The target was 6-carboxy-5,6,7,8-tetrahydropterin synthase, a bacterial enzyme from Pseudomonadota. The site combined strands, loops and helical segments, with nonpolar side chains lying among histidines and charged groups.

Target sequence: MFELSQTFAFDAAHTLKRQVSPEEAAGSRRIHGHTYTAEVIVRGERQADSGMVVDLAELRAVIAGIRNQLDHHFLDEVAGLGAPTLENLCVFIHERARQQIPQVSAVVVSRAAGDRCEYRPGPDHGAAA

The starting design, a three-helix minibinder of 69 residues: SQERLVELFREFVARFPDEKDLLIALFARPDREAQGELPNFTPEEGERVEARFERHLEEGFAEDEAARQ

Computed backbone of the complex, before any changes:
Amino acid sequence: MFELSQTFAFDAAHTLKRQVSPEEAAGSRRIHGHTYTAEVIVRGERQADSGMVVDLAELRAVIAGIRNQLDHHFLDEVAGLGAPTLENLCVFIHERARQQIPQVSAVVVSRAAGDRCEYRPGPDHGAAA
Amino acid sequence: SQERLVELFREFVARFPDEKDLLIALFARPDREAQGELPNFTPEEGERVEARFERHLEEGFAEDEAARQ
């Protein structure tokens, strides 16, 4: 079994969930932005014909589509994301990547401050019916 | 409320569609600077868009306050 991955970065903003001071509540100080890094991990055996687990160009194309939904967006408005947490970003990216590439096994999302979330679902948790 | 803030953001983008990318980049700027990246906009561009967005929020919240009275 091999694991391959590709990373992508995106800038996004979201509202703050925590209690804020009256000054923060009155303006744009209730909005935070981050540069996120996401890693999409695929797992599998090499295909006999190609010697590849997956075609990385296809993985890049799938990732580009997901990045376009997140990059330079207000995450509160991204359909299907829910609360703009690292956990929900992981699930969002995983579900959409796996729909096109079944070998997607995990997603990692991090921010520059060093916060990191890894999502590696068990069998059938990400499967659509 | 967070819902109202999301509404005001949506209204701003509808009114100023060309400002969306720069506004998001402004909110992400501290992370980019911490990673050693230079901004992709001038200080004047950043100040202008930020001030316009702040004014938009102030007007929206002031309208809410007036309606409640």
């Amino acid at each position: 079994m091999f694991e391959l991955s590709q990373t992508f970065a995106f800038d996004a903003a979201h509202t703050l969930k925590r209690q804020v001071s009256p000054e923060e509540a009155a303006g744009s100080r209730r909005i935070h932005g981050h540069t996120y890094t996401a890693e999409v991990i695929v797992r599998g055996e090499r295909q006999a014909d190609s010697g590849m687990v997956v075609d990385l160009a296809e993985l890049r194309a799938v990732i580009a589509g997901i990045r376009n939904q997140l990059d330079h967006h207000f995450l509160d408005e991204v359909a299907g994301l829910g609360a703009p947490t690292l956990e929900n970003l992981c699930v969002f990216i995983h579900e959409r990547a796996r729909q096109q590439i079944p070998q997607v096994s995990a997603v990692v999302v991090s921010r520059a401050a060093g916060d990191r979330c890894e999502y590696r679902p068990g069998p059938d948790h990400g499967a659509a019916a | 409320s967070q819902e109202r803030l999301v509404e005001l953001f949506r209204e701003f983008v509808a009114r100023f569609p060309d400002e969306k990318d720069l506004l998001i980049a402004l909110f992400a700027r501290p992370d980019r600077e911490a990673q050693g990246e230079l901004p992709n906009f001038t200080p004047e561009e950043g100040e202008r868009v930020e001030a316009r967005f702040e004014r938009h929020l102030e007007e929206g919240f002031a309208e809410d306050e007036a309606a409640r009275q």

All structures and binding outcomes described here were computed, and none was measured.

At the outset, the binder's first helix lay against target Thr15, Arg30, Ile31, Phe74 and Glu77. Its second helix ran from target His72 across Asp11 and Ala13 to His34 and Thr35, and its third covered the area around target Ser28. Each candidate was made from the best design so far, the reference, and compared with it.

The first candidate, Lys20→Arg + Ala25→Asp in helix 2, ranked higher and became the reference. Arginine, like the lysine before it, only grazed target His72 and His73. Ala25 had made no lasting contact, whereas aspartate rested against His72 and hydrogen-bonded to it, despite lying near the like-charged target Asp11. That new contact was a plausible source of the gain, but the two substitutions were not separated.

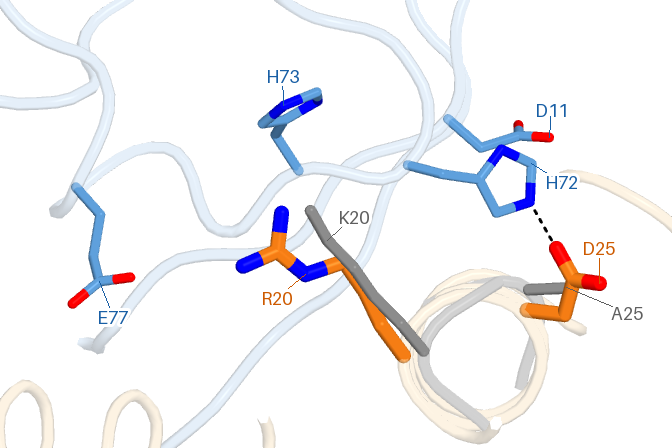
Lys20→Arg + Ala25→Asp near target Asp11, His72, His73 and Glu77, with old side chains in gray, new ones in orange and target residues in blue. The close-ups each come from a single predicted structure, whose polar contacts are dashed; the text follows the consensus of the predictions, so the two can differ.

With Phe9→Trp in helix 1, predicted binding was stronger, and the substitution was carried forward. Both rings sat against target Phe74, but tryptophan also hydrogen-bonded to target Glu77. An indole offers an NH that phenylalanine lacks, which probably suited a spot where an aromatic ring and a carboxylate lay together.

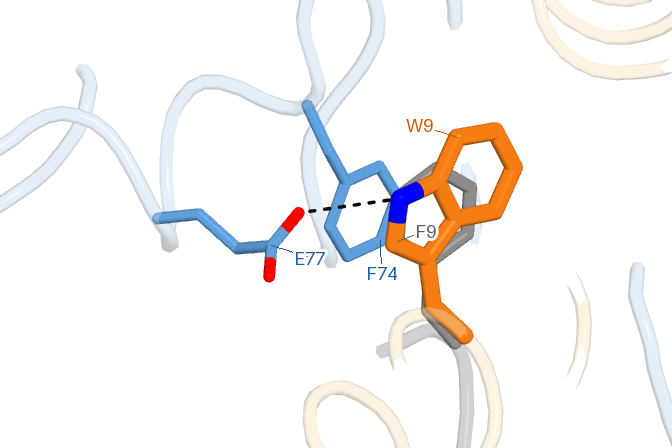
Phe9→Trp beside target Phe74 and Glu77.

Glu58→Asp in helix 3 left the ranking about the same and was not kept. Neither acid had a steady partner on the target, so shortening the side chain had little to disturb.

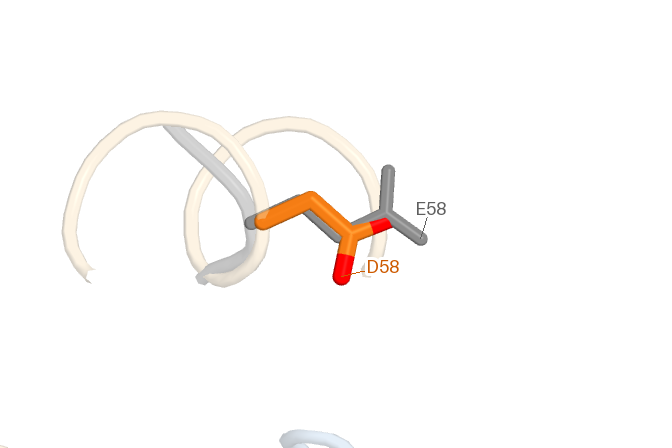
Glu58→Asp, with no target residue near enough to be drawn.

Gln2→Ala + Leu5→Asp, both in helix 1, ranked lower. Gln2 had hydrogen-bonded to target Thr15 and the backbone of Leu16 while leaning on Lys17, and alanine scarcely reached them. Leu5 had fitted against target Thr15, Arg30 and Ile31, whereas aspartate kept only Arg30, now with a salt bridge. A backbone hydrogen bond between binder Phe27 and target Gly33 also disappeared. This pair alone could not show which loss mattered.

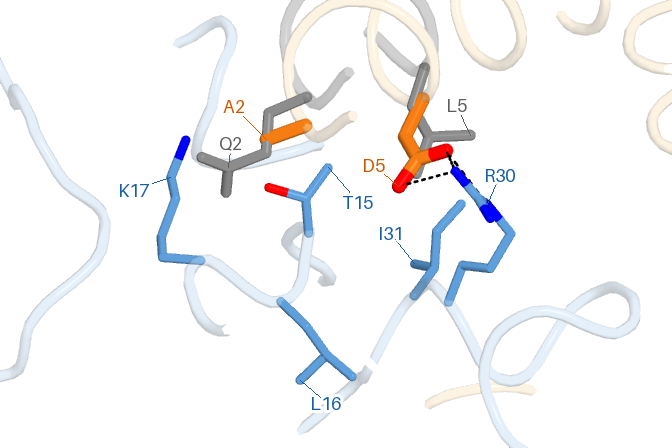
Gln2→Ala + Leu5→Asp with target Thr15, Leu16, Lys17, Arg30 and Ile31.

Leu5→Asp by itself made predicted binding far weaker. The salt bridge to target Arg30 formed again, and the contacts with Thr15 and Ile31 were again lost. A carboxylate is costly to strip of water, and the ion pair apparently could not repay both that cost and the missing nonpolar packing. The contacts did not explain why the drop was smaller with Gln2→Ala alongside.

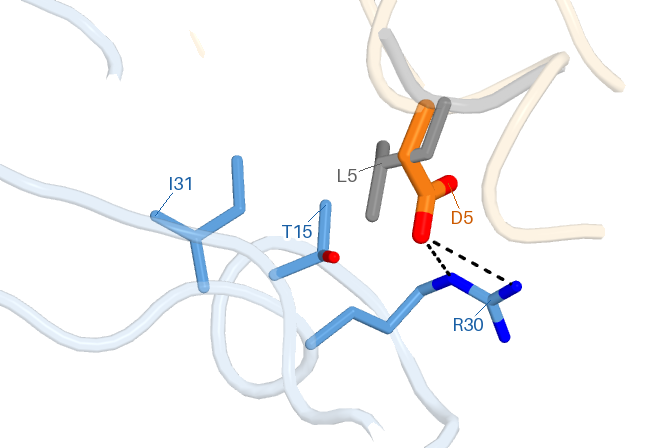
Leu5→Asp among target Thr15, Arg30 and Ile31.

Asp25→Asn in helix 2 ranked about level with the reference, which stayed in place. The amide preserved the hydrogen bond to target His72 and removed the negative charge near target Asp11. Since this brought no clear benefit, repulsion there was probably a small burden at most.

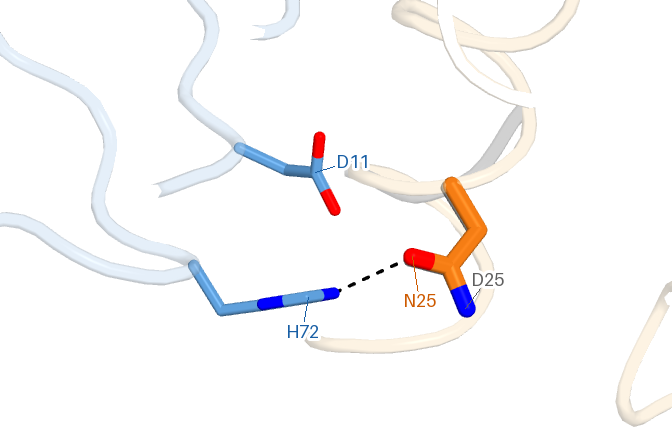
Asp25→Asn near target Asp11 and His72.

Predicted binding was essentially unchanged by Glu54→Asp in helix 3, and glutamate was retained. It had lain against target Ser28 and hydrogen-bonded to both its side chain and its backbone. The shorter aspartate kept only the side-chain bond, which seemed to be enough.

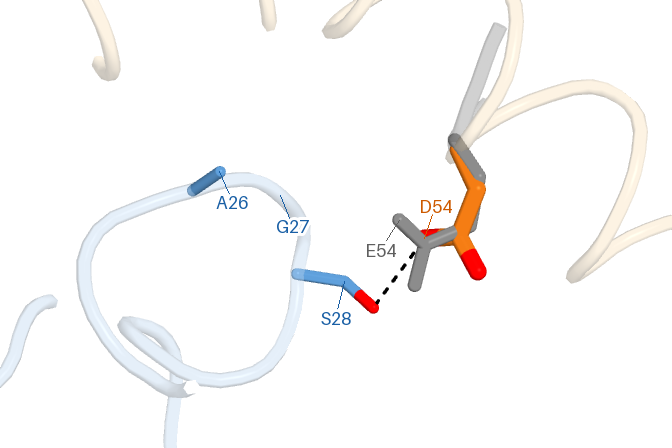
Glu54→Asp alongside target Ala26, Gly27 and Ser28.

The candidate with Gln35→Asp in helix 2 ranked lower. In the reference, the glutamine rested on target Thr35, which aspartate hardly reached. The shorter reach may have been responsible, although the added charge could also have contributed.

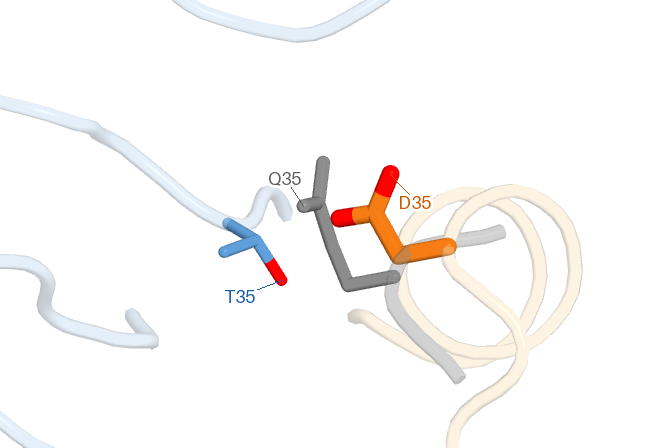
Gln35→Asp next to target Thr35.

Phe61→Asp in helix 3 gave stronger predicted binding and became the new reference. The phenylalanine had only brushed target Arg30, whereas aspartate formed a salt bridge with it. The gain came even though binder Phe27 and Ala28 lost their contacts with target Gly33. The contrast with position 5 was instructive: both aspartates paired with the same arginine, but this one displaced very little packing of its own, which was probably why it paid off.

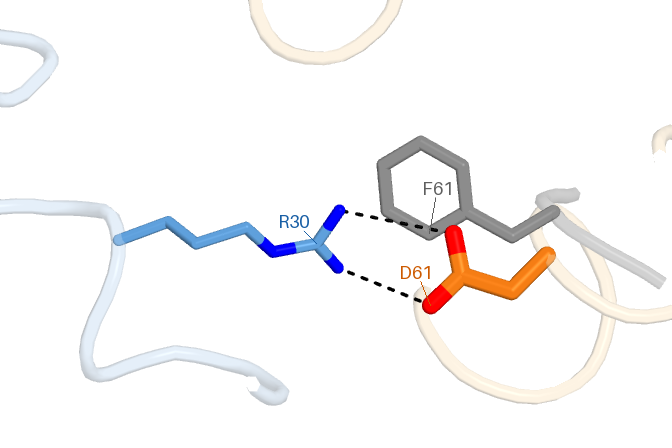
Phe61→Asp beside target Arg30.

Asp25→Glu ranked higher and was also carried forward. Glutamate kept the hydrogen bond to target His72, added packing against that residue, and no longer placed its charge close to target Asp11. Asparagine had removed that charge without benefit, so a better fit of the longer side chain against His72 was the likelier explanation. Elsewhere, binder Arg20 lost a hydrogen bond to the His72 backbone, and binder Asp31 lost contact with target Ala112.

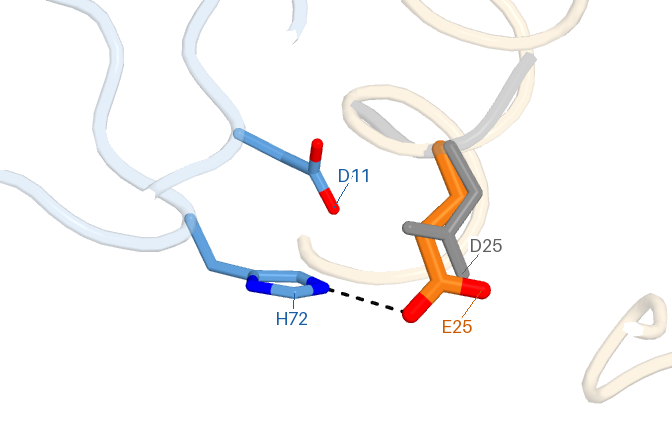
Asp25→Glu with target Asp11 and His72.

Val6→Ala in helix 1 weakened predicted binding. Valine had sat against target Asp76, while alanine only skimmed Phe74, Asp76 and Glu77. The hydrogen bond from binder Trp9 to Glu77 was lost too, suggesting that the branched side chain both filled space and helped hold the neighbouring interaction in place.

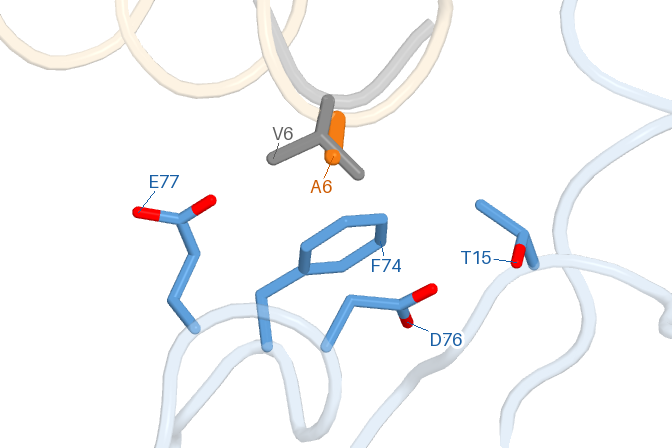
Val6→Ala near target Thr15, Phe74, Asp76 and Glu77.

Asp21→Thr + Phe27→Val, both in helix 2, ranked far lower. Threonine lay against target His72 much as aspartate had. Phe27, however, had spanned target Ala13, Ser28 and Ile31, and valine gave these up for a contact with Gly33. Losing the ring from this largely nonpolar patch was the likelier cause, although neither substitution was tested alone.

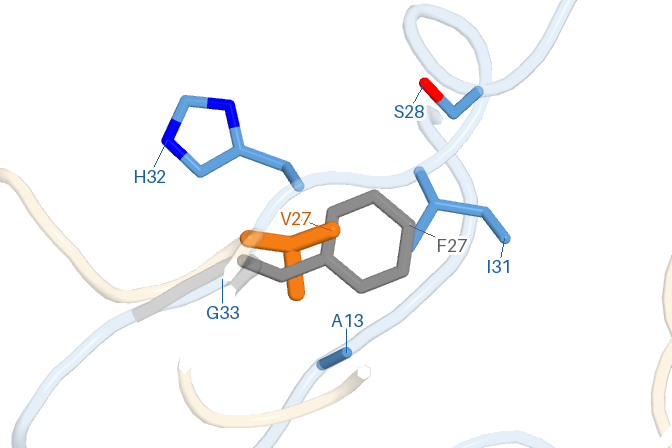
Phe27→Val with target Ala13, Ser28, Ile31, His32 and Gly33.

Leu5→Asp, now made in the reference carrying Asp61 and Glu25, again ranked lower. Aspartate once more paired with target Arg30 at the expense of Thr15 and Ile31. Binder Arg20 and Asp31 regained their contacts with the target's His72 backbone and Ala112, respectively, but the preference for leucine held in this background too.

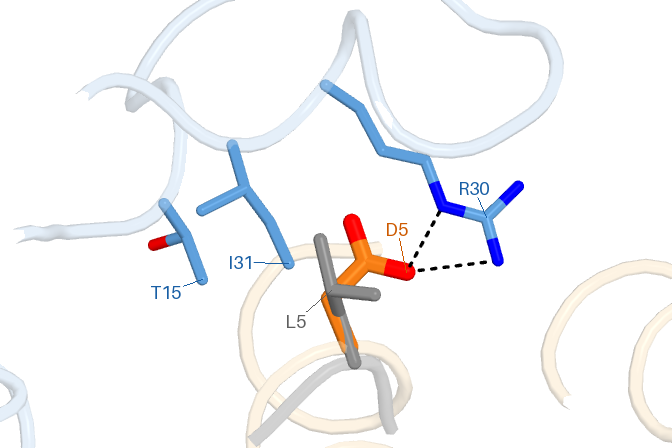
Leu5→Asp beside target Thr15, Arg30 and Ile31.

For Trp9→Tyr in helix 1, predicted binding was far weaker. Tryptophan had joined packing against target Phe74 with a hydrogen bond to Glu77. The tyrosine variant could not be placed reliably on the target, so there were no new contacts to interpret. Phenylalanine had been accommodated here earlier, which hinted that the hydroxyl was more of a problem than the smaller ring.

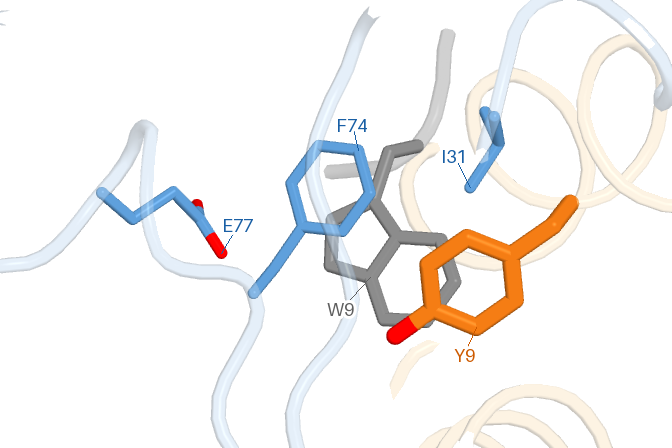
Trp9→Tyr, with the variant laid onto the earlier design's pose, near target Ile31, Phe74 and Glu77.

Asp31→Tyr in helix 2 ranked lower than the reference. The aspartate had lain against target His34 and Thr35 and hydrogen-bonded to the Thr35 backbone. Tyrosine touched target Gly33, His34 and Ala112 but let go of Thr35. The broader ring was apparently a poor exchange for a short polar group placed to meet the main chain.

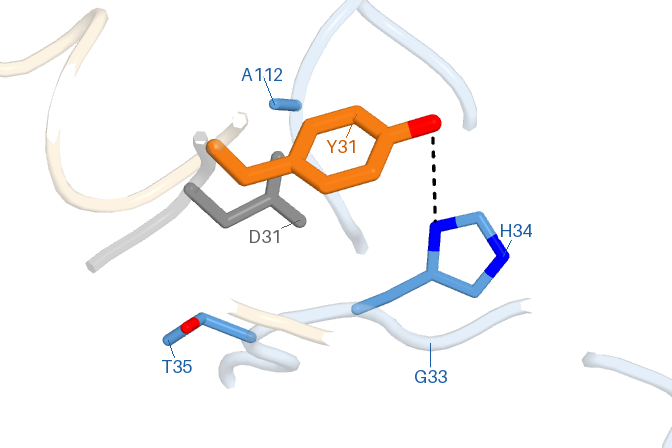
Asp31→Tyr among target Gly33, His34, Thr35 and Ala112.

Arg20→Thr + Phe27→Ser in helix 2 gave far weaker predicted binding, and no dependable arrangement of the complex emerged. Arg20 had been only marginally in contact with target His72 and His73, whereas Phe27 had been seated against Ala13, Ser28 and Ile31. A small polar serine would be unlikely to fill that space. This agreed with the valine result, though a second substitution again prevented firm attribution.

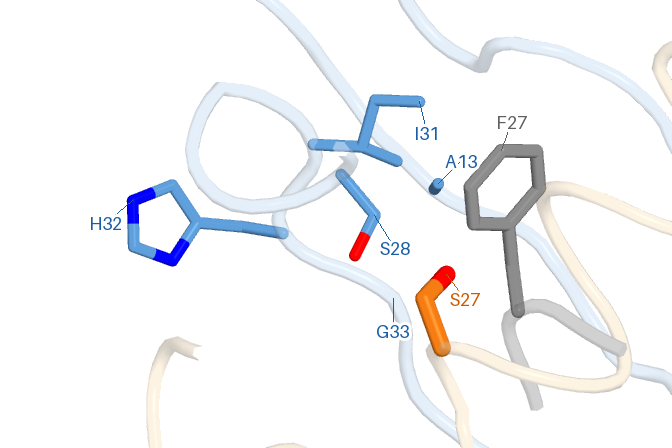
Phe27→Ser with target Ala13, Ser28, Ile31, His32 and Gly33.

Phe16→Tyr, in the loop between the binder's first two helices, made no appreciable difference to the ranking and was not adopted. Neither ring engaged the target consistently. The hydrogen bond from binder Arg20 to the backbone of target His72 reappeared without evident benefit.

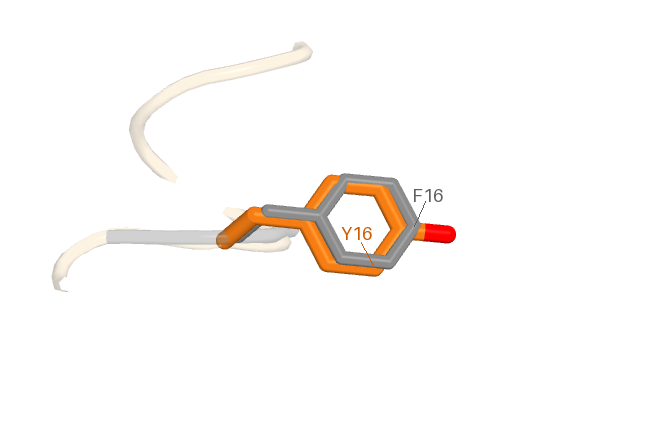
Phe16→Tyr, with no target residue close enough to be shown.

The best design overall carried Phe9→Trp + Lys20→Arg + Ala25→Glu + Phe61→Asp. It ranked far higher than the starting design, and its interface was predicted with confidence.

Final sequence: SQERLVELWREFVARFPDERDLLIELFARPDREAQGELPNFTPEEGERVEARFERHLEEGDAEDEAARQ

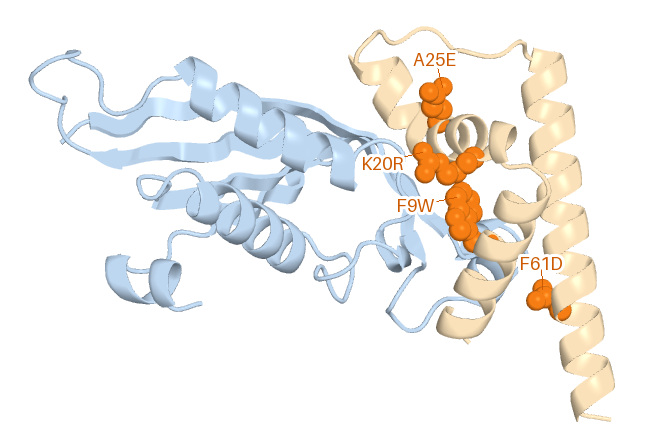
The whole final complex, with the target in pale blue, the binder in pale orange and the side chains that differ from the start as orange spheres.

Taken together, the predictions favored a binder with well-filled nonpolar contacts and polar groups placed around them. In helix 1, that meant leucine at position 5 against target Thr15, Arg30 and Ile31, valine at 6 against Asp76, and tryptophan at 9 to engage both Phe74 and Glu77. In helix 2, they favored glutamate at 25 reaching target His72, aspartate at 31 meeting the Thr35 backbone, and glutamine over aspartate at 35. Paired substitutions also pointed to a large ring at 27, covering target Ala13, Ser28 and Ile31. In helix 3, aspartate at 61 suited target Arg30, and either acid at 54 served for Ser28. Binder Arg10 and Arg32 formed salt bridges with target Glu77 and Asp11, and binder Ile24, Phe53 and Leu57 added packing, but these were never varied.

The changes to avoid, by the same predictions, were shrinking the side chain at 6 or, probably, at 27, placing tyrosine at 9 or 31, and trading the leucine at 5 for a charge. A new polar bond was favored where it left the existing packing largely intact.